# Shaping a nanobody against Yersinia pestis cytochrome b562

The surface this nanobody is modelled to cover is almost entirely helical, mixing charged and polar side chains with valines, leucines and glycines. It belongs to probable soluble cytochrome b562 2 from Yersinia pestis.

Target sequence: ASVADDMETIAEHYGKVLKADSTAVIKQDLQAMRVAAVDAQKGIPTKLKSKVEDSPEMKDFRHGMDVLIGEIDGALALADQGKLDEAKQAAQDFKDTRNTYHKKYR

Starting nanobody: ELQLVESGGGLVQAGGSLTVSCAASGFTLSYHVMHWSRQAPGKERELVATILYKGRASYADTVKGRFTISRDNAKNTLYLQMNSLKPEDTAMYYCARYDTKDYDKKYWGQGTQVTVSG

Co-folded model of the target and the binder:
Amino acid sequence: ASVADDMETIAEHYGKVLKADSTAVIKQDLQAMRVAAVDAQKGIPTKLKSKVEDSPEMKDFRHGMDVLIGEIDGALALADQGKLDEAKQAAQDFKDTRNTYHKKYR
Amino acid sequence: ELQLVESGGGLVQAGGSLTVSCAASGFTLSYHVMHWSRQAPGKERELVATILYKGRASYADTVKGRFTISRDNAKNTLYLQMNSLKPEDTAMYYCARYDTKDYDKKYWGQGTQVTVSG
Repeated sequence: ASVADDMETIAEHYGKVLKADSTAVIKQDLQAMRVAAVDAQKGIPTKLKSKVEDSPEMKDFRHGMDVLIGEIDGALALADQGKLDEAKQAAQDFKDTRNTYHKKYR
Repeated sequence: ELQLVESGGGLVQAGGSLTVSCAASGFTLSYHVMHWSRQAPGKERELVATILYKGRASYADTVKGRFTISRDNAKNTLYLQMNSLKPEDTAMYYCARYDTKDYDKKYWGQGTQVTVSG
């Protein structure tokens, strides 16, 4: 999928994460977000299609996706521990990360 | 080669304090979810503390308020400060990292023994 499609997938599932009423449900949506973030990291954002593969902008974008994946993994770890409310609190941390890099490099 | 090496364990009296360390090599520790687990003889390994990418910490109820997880990014080292130690804290303490490719897979160190007497 395109980076833009992956970012929309992330936003959609993020909304479901905030509404989840069980650790099983929140994990499903967090995992979907993680898959999309990993896929986005492999792609080239529209604003960067004119840049070389190893440009500073492409490296920054991939780093931003690493940050996002790490934040999602944190929420997943809390969900695995049965800590639904803490997982939702942790999810607040990656909303800003996704929005920052989506806006910057869509 | 990915390695996690725990150190700093030892014998301490009940009510005492101890810090254990985990030196990471082969990866940047601060980019990953890291945790401490412990295993007492004859018991299953239990999660003790977790530190998330942005530094948010979470603790098992049995150690909350007494233990602090932290990291030093310059030294690529994870820490567990243990205060008000009890005999039931006696265990082998392991640091671990989640695998970024396979969320359910974890990488473990060899552990450091903490023994609380009295």

The structures and binding effects described here, however plausible, are computed predictions and have not been measured. Residues are numbered sequentially along each chain, without an antibody numbering scheme. Each candidate is built from the template, the best design so far, and compared with it. CDR1, CDR2 and CDR3 are the nanobody's binding loops.

## T50A and S58Q

Is this candidate predicted to bind more strongly than the starting design? No, more weakly. Both CDR2 replacements remove a hydroxyl, but neither design settles reliably on the target, so contacts cannot explain the loss. The start remains the template.

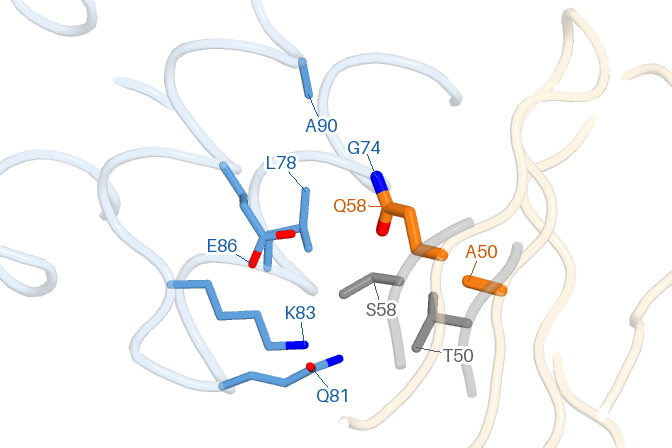
S58Q and T50A near target Leu78, Gln81 and Lys83, with old side chains gray, new ones orange and target residues blue. Only one of the repeated predictions is pictured each time, with dashes for its possible hydrogen bonds; the description keeps to bonds found in a majority of the models.

## Y31H

Would we regret ordering Y31H? Not really; predicted binding is about unchanged. A smaller, more polar ring enters CDR1, the binder's placement stays uncertain, and the replacement is dropped.

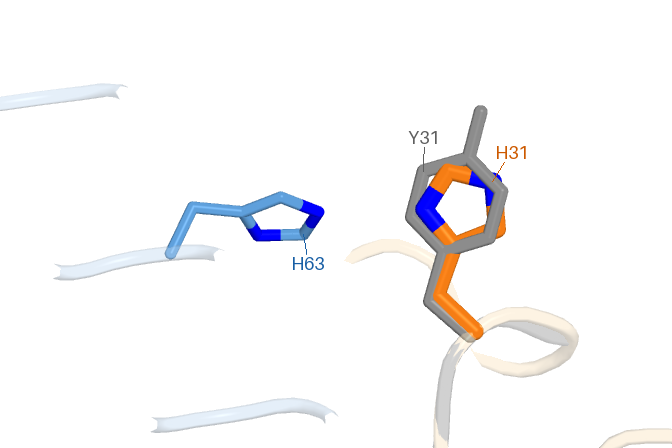
Y31H near target His63, with the old binder laid onto the new pose.

## L52V, S58Y and Y103L

Should we agree that these replacements make a better binder? No, it is predicted to bind worse. CDR2 gains an aromatic ring and CDR3 loses one, but without a trustworthy pose the cause is unclear. The template stays.

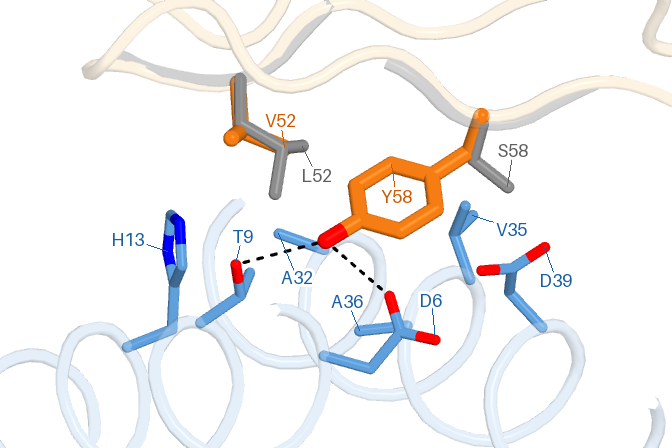
S58Y and L52V near target Thr9, His13 and Val35, with the old binder laid onto the new pose.

## H32K and Y53S

Does this pair help or hurt? It helps predicted binding greatly. The binder now has a well-defined pose: Ser53 in CDR2 rests against target Gly70, while Lys32 in CDR1 only grazes target Asp66. Glycine leaves the helix backbone exposed, so a small serine may fit where tyrosine could not, although this candidate cannot separate the two replacements. Both enter the template.

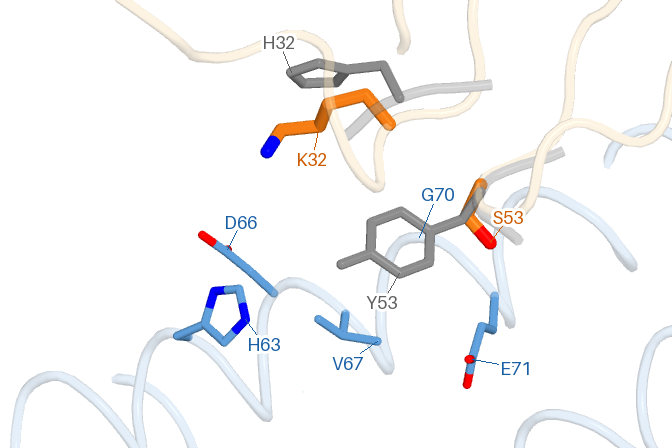
Y53S and H32K near target Asp66, Val67 and Gly70.

## Y31H with Lys32 and Ser53

Does Y31H now give a stronger binder than the template? No, the two are predicted to be about equivalent. Binder Tyr31 lies against target His63 and Val67, whereas histidine meets target Asp66. Binder Lys54 trades its salt bridge with target Asp93 for contact with target Glu71. The changes may offset each other, and tyrosine stays.

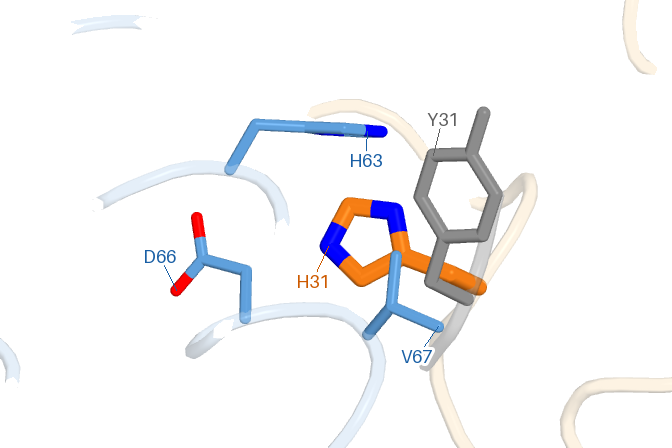
Y31H beside target His63, Asp66 and Val67.

## T100S

Is T100S a replacement to regret? Not really; modelled binding holds steady. Either residue at this CDR3 position hydrogen-bonds to target Arg34 through its backbone, which may be why threonine's methyl group matters little. The template is unchanged.

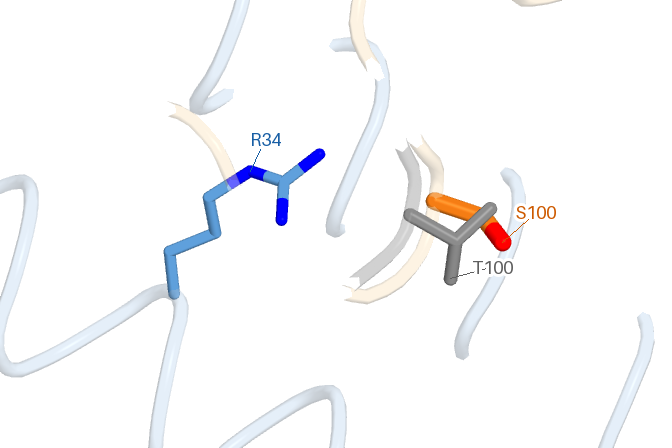
T100S beside target Arg34.

## V33Y, Y98N and Y103E

Would a claim that this candidate binds better hold up? No, it is predicted to bind far worse. In the template, binder Val33 and Tyr98 sit against target Asp73. Binder Tyr103 contacts target Arg34, Leu76 and Asp80, hydrogen-bonding to that aspartate and the leucine's backbone.

After the replacements, the pose becomes unreliable. Crowding at position 33, two lost rings or a negative charge near target Asp80 could each contribute. None is kept.

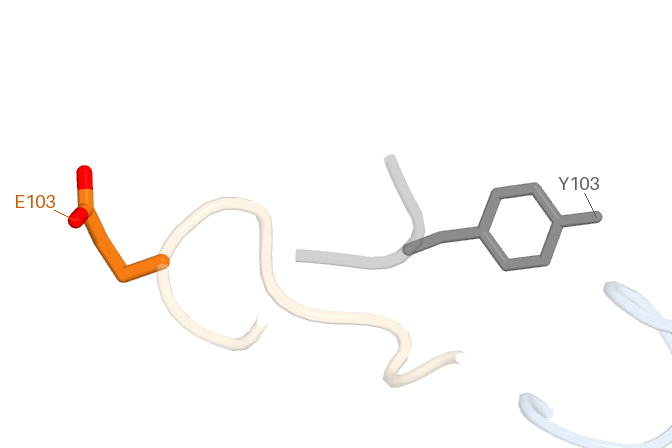
Y103E, with the old binder laid onto the new pose and no target residue close enough to draw.

## S58Q

Does S58Q alone help or hurt? It hurts predicted binding and is discarded. Binder Ser58 hydrogen-bonds to target Gln81. The longer glutamine instead reaches target Leu78 and bonds to target Lys83, while binder Tyr103 loses its bond to the target Leu76 backbone and its packing against target Asp80. The new contacts apparently do not repay those losses.

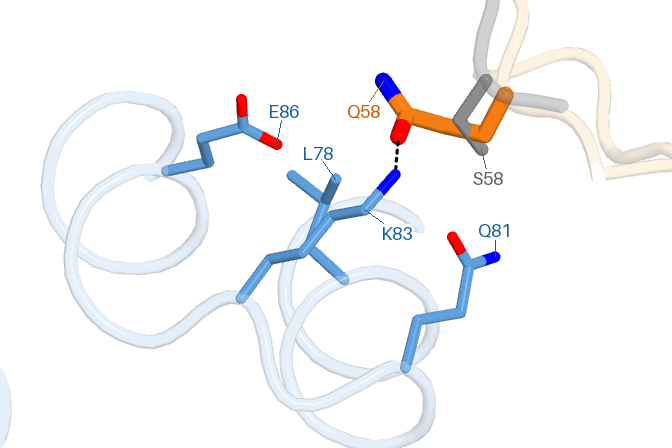
S58Q among target Leu78, Gln81, Lys83 and Glu86.

## K32H

Does restoring histidine with K32H strengthen binding? No, the prediction is about equivalent. Binder Lys32 only brushes target Asp66, and histidine finds no lasting partner. Since this reversal costs so little, Y53S appears to account for the earlier large gain. The template keeps lysine.

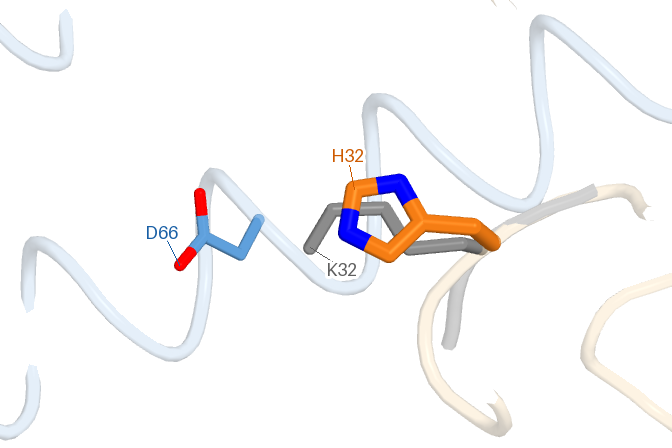
K32H near target Asp66.

## K101N

Would we regret ordering K101N? No, it improves predicted binding and joins the template. Binder Lys101 skims target Arg34, and asparagine lightly touches target Arg34, Val38 and Lys42. Removing a positive charge near two basic residues plausibly eases repulsion. Elsewhere, binder Lys32 gains a salt bridge with target Asp66, and binder Tyr103 gains a hydrogen bond to the backbone of target Ala77.

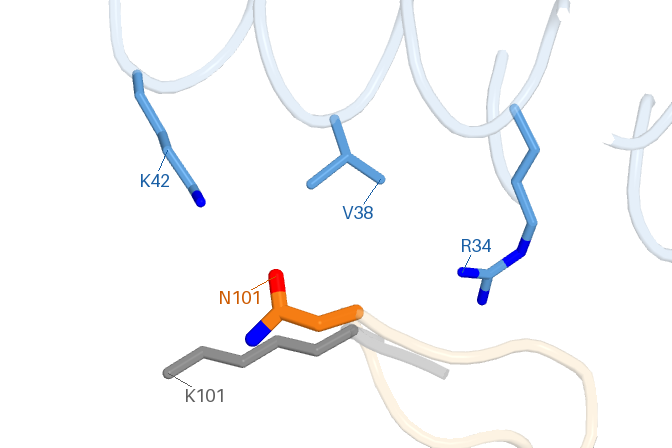
K101N near target Arg34, Val38 and Lys42.

## Y31H, S58T and T100S

Is it fair to call this candidate a better binder? Yes, it is predicted to be slightly better. Binder His31 retains contact with target Val67 but not His63, and binder Ser100 preserves the backbone bond to target Arg34. Binder Thr58 keeps the hydrogen bond to target Gln81 and adds packing there, perhaps through its extra methyl group. Binder Asn101 also gains a hydrogen bond to target Lys42.

No single replacement can take the credit, and all three pass into the template.

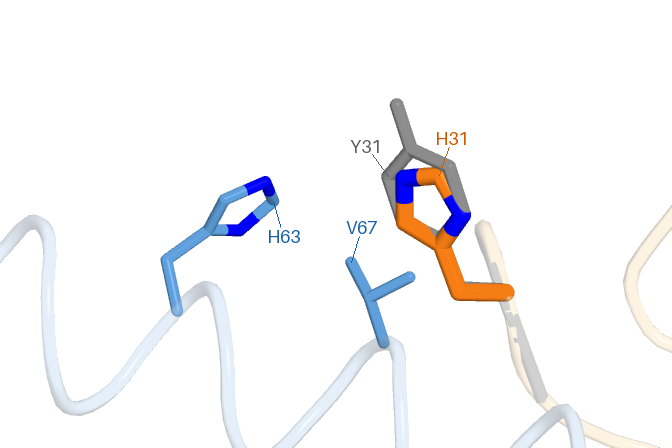
Y31H beside target His63 and Val67.

## H31L, L52S and N101Y

Do these replacements help or hurt? Neither, according to the prediction. Binder Leu31 meets target His63 instead of Val67, and binder Ser52 gives up target Leu78 for a faint touch on Gly74. Binder Tyr101 exchanges a hydrogen bond for packing against target Val38 and Lys42. Gains and losses may cancel, and the template stands.

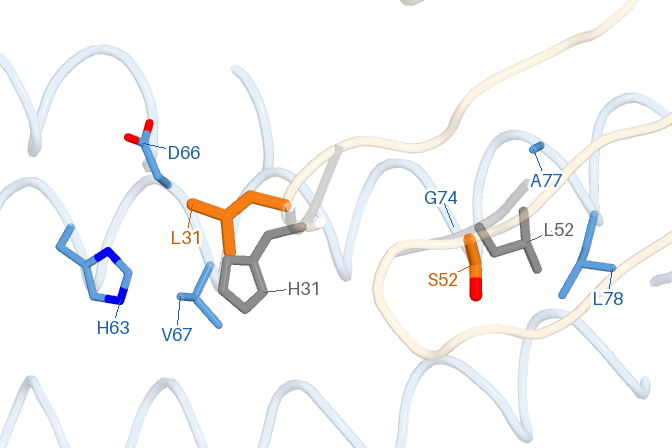
H31L and L52S near target His63, Val67, Gly74 and Leu78.

## L52I, D102N and D104W

Is this candidate expected to bind more strongly than the template? No, far more weakly. Binder position 52 moves from target Leu78 to Gly74, while binder position 102 stays at the fringe of target Arg34. Binder Trp104 leans on target Gln31, where aspartate made a hydrogen bond.

The salt bridge from binder Arg56 to target Glu86 also disappears. Removing two negative charges near target Arg34 may add to the damage, but the causes cannot be separated. All three are dropped.

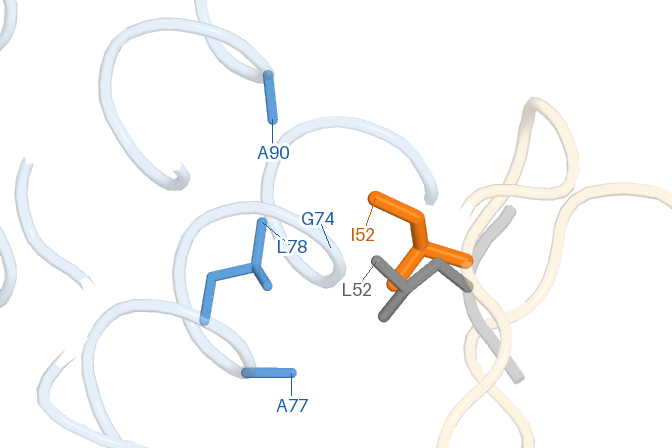
L52I near target Gly74, Ala77 and Leu78.

## V33A and S100W

Would ordering this pair be a cause for regret? Probably; predicted binding gets far worse. Binder Ala33 loses valine's contact with target Asp73. Binder Trp100 spreads across target Lys27, Gln31, Arg34 and Leu76, but lacks serine's backbone bond to that arginine.

The pose shifts, separating binder Ser53 from target Gly70 and breaking the salt bridge to target Glu86. The bulky ring may gain local contact at the expense of the overall fit. The template stays.

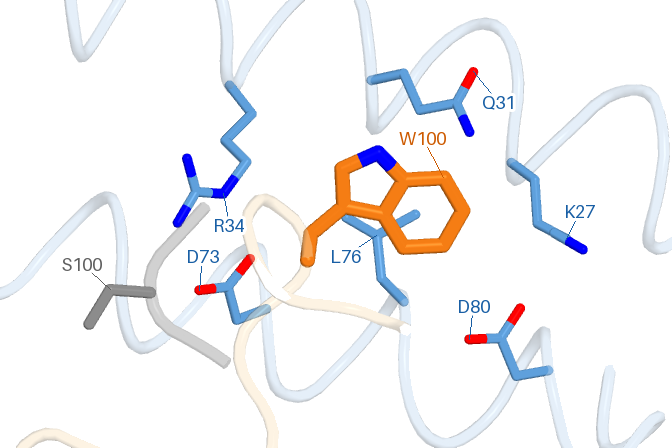
S100W near target Lys27, Gln31, Arg34 and Leu76, with the old binder laid onto the new pose.

## T58N

Should we agree that T58N makes a better binder? No, modelled binding is worse. Binder Thr58 both bonds to and nestles against target Gln81, whereas asparagine only grazes target Leu78, Gln81 and Lys83. As with glutamine, an amide seems a poor substitute for a short hydroxyl side chain here. Threonine remains.

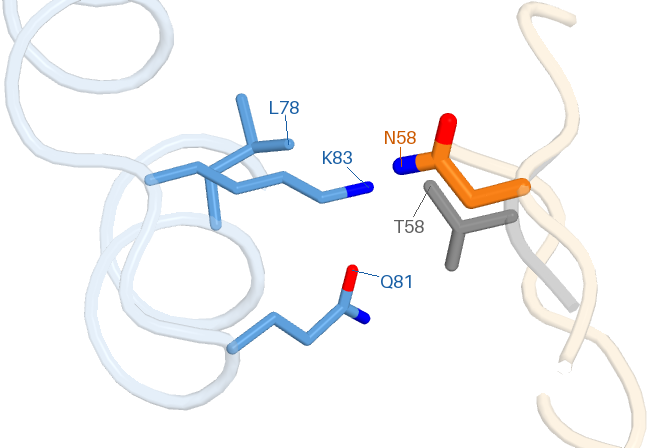
T58N near target Leu78, Gln81 and Lys83.

## T58H and Y98D

Do T58H and Y98D help or hurt? Together they hurt predicted binding. Binder His58 contacts target Leu78 but forfeits the bond to target Gln81. Binder Asp98 puts a negative charge beside target Asp73, where tyrosine supplied packing. Either change could explain the decline, and neither is kept.

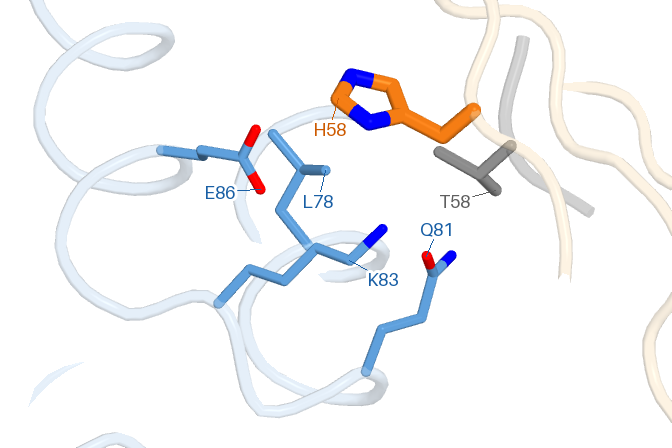
T58H among target Leu78, Gln81, Lys83 and Glu86.

## What this target wants from a binder

The best design is the template formed by adding Y31H, S58T and T100S to H32K, Y53S and K101N. It is predicted to bind far better than the start, with a confidently modelled interface.

Final nanobody: ELQLVESGGGLVQAGGSLTVSCAASGFTLSHKVMHWSRQAPGKERELVATILSKGRATYADTVKGRFTISRDNAKNTLYLQMNSLKPEDTAMYYCARYDSNDYDKKYWGQGTQVTVSG

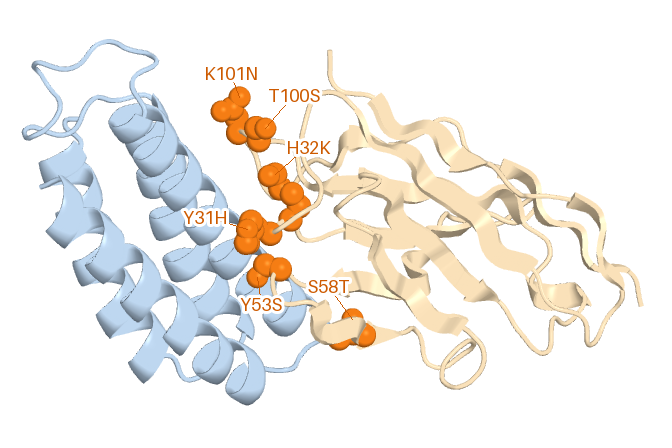
The whole final complex, with the target pale blue, the binder pale orange and side chains that differ from the start as orange spheres.

In CDR2, the predictions favor a small serine at position 53 against target Gly70, and serine or threonine at 58 to bond with target Gln81. Binder Lys54 and Arg56 supply positive charges for target Glu71 and Glu86.

In CDR3, they favor a neutral residue at 101 near target Arg34 and Lys42, and a small one at 100 that preserves the backbone bond to that arginine. They also support keeping binder Val33 and Tyr98 against target Asp73, binder Tyr103 against target Leu76 and Asp80, and binder Asp104 bonded to target Gln81, although these positions change only in combination. Binder positions 31 and 32 appear more tolerant.

The predictions argue against tyrosine at binder position 53, lysine at 101 and amides at 58. Less certainly, they also disfavor rings at 58, tryptophan at 100 or 104, and acidic side chains facing the target's aspartates.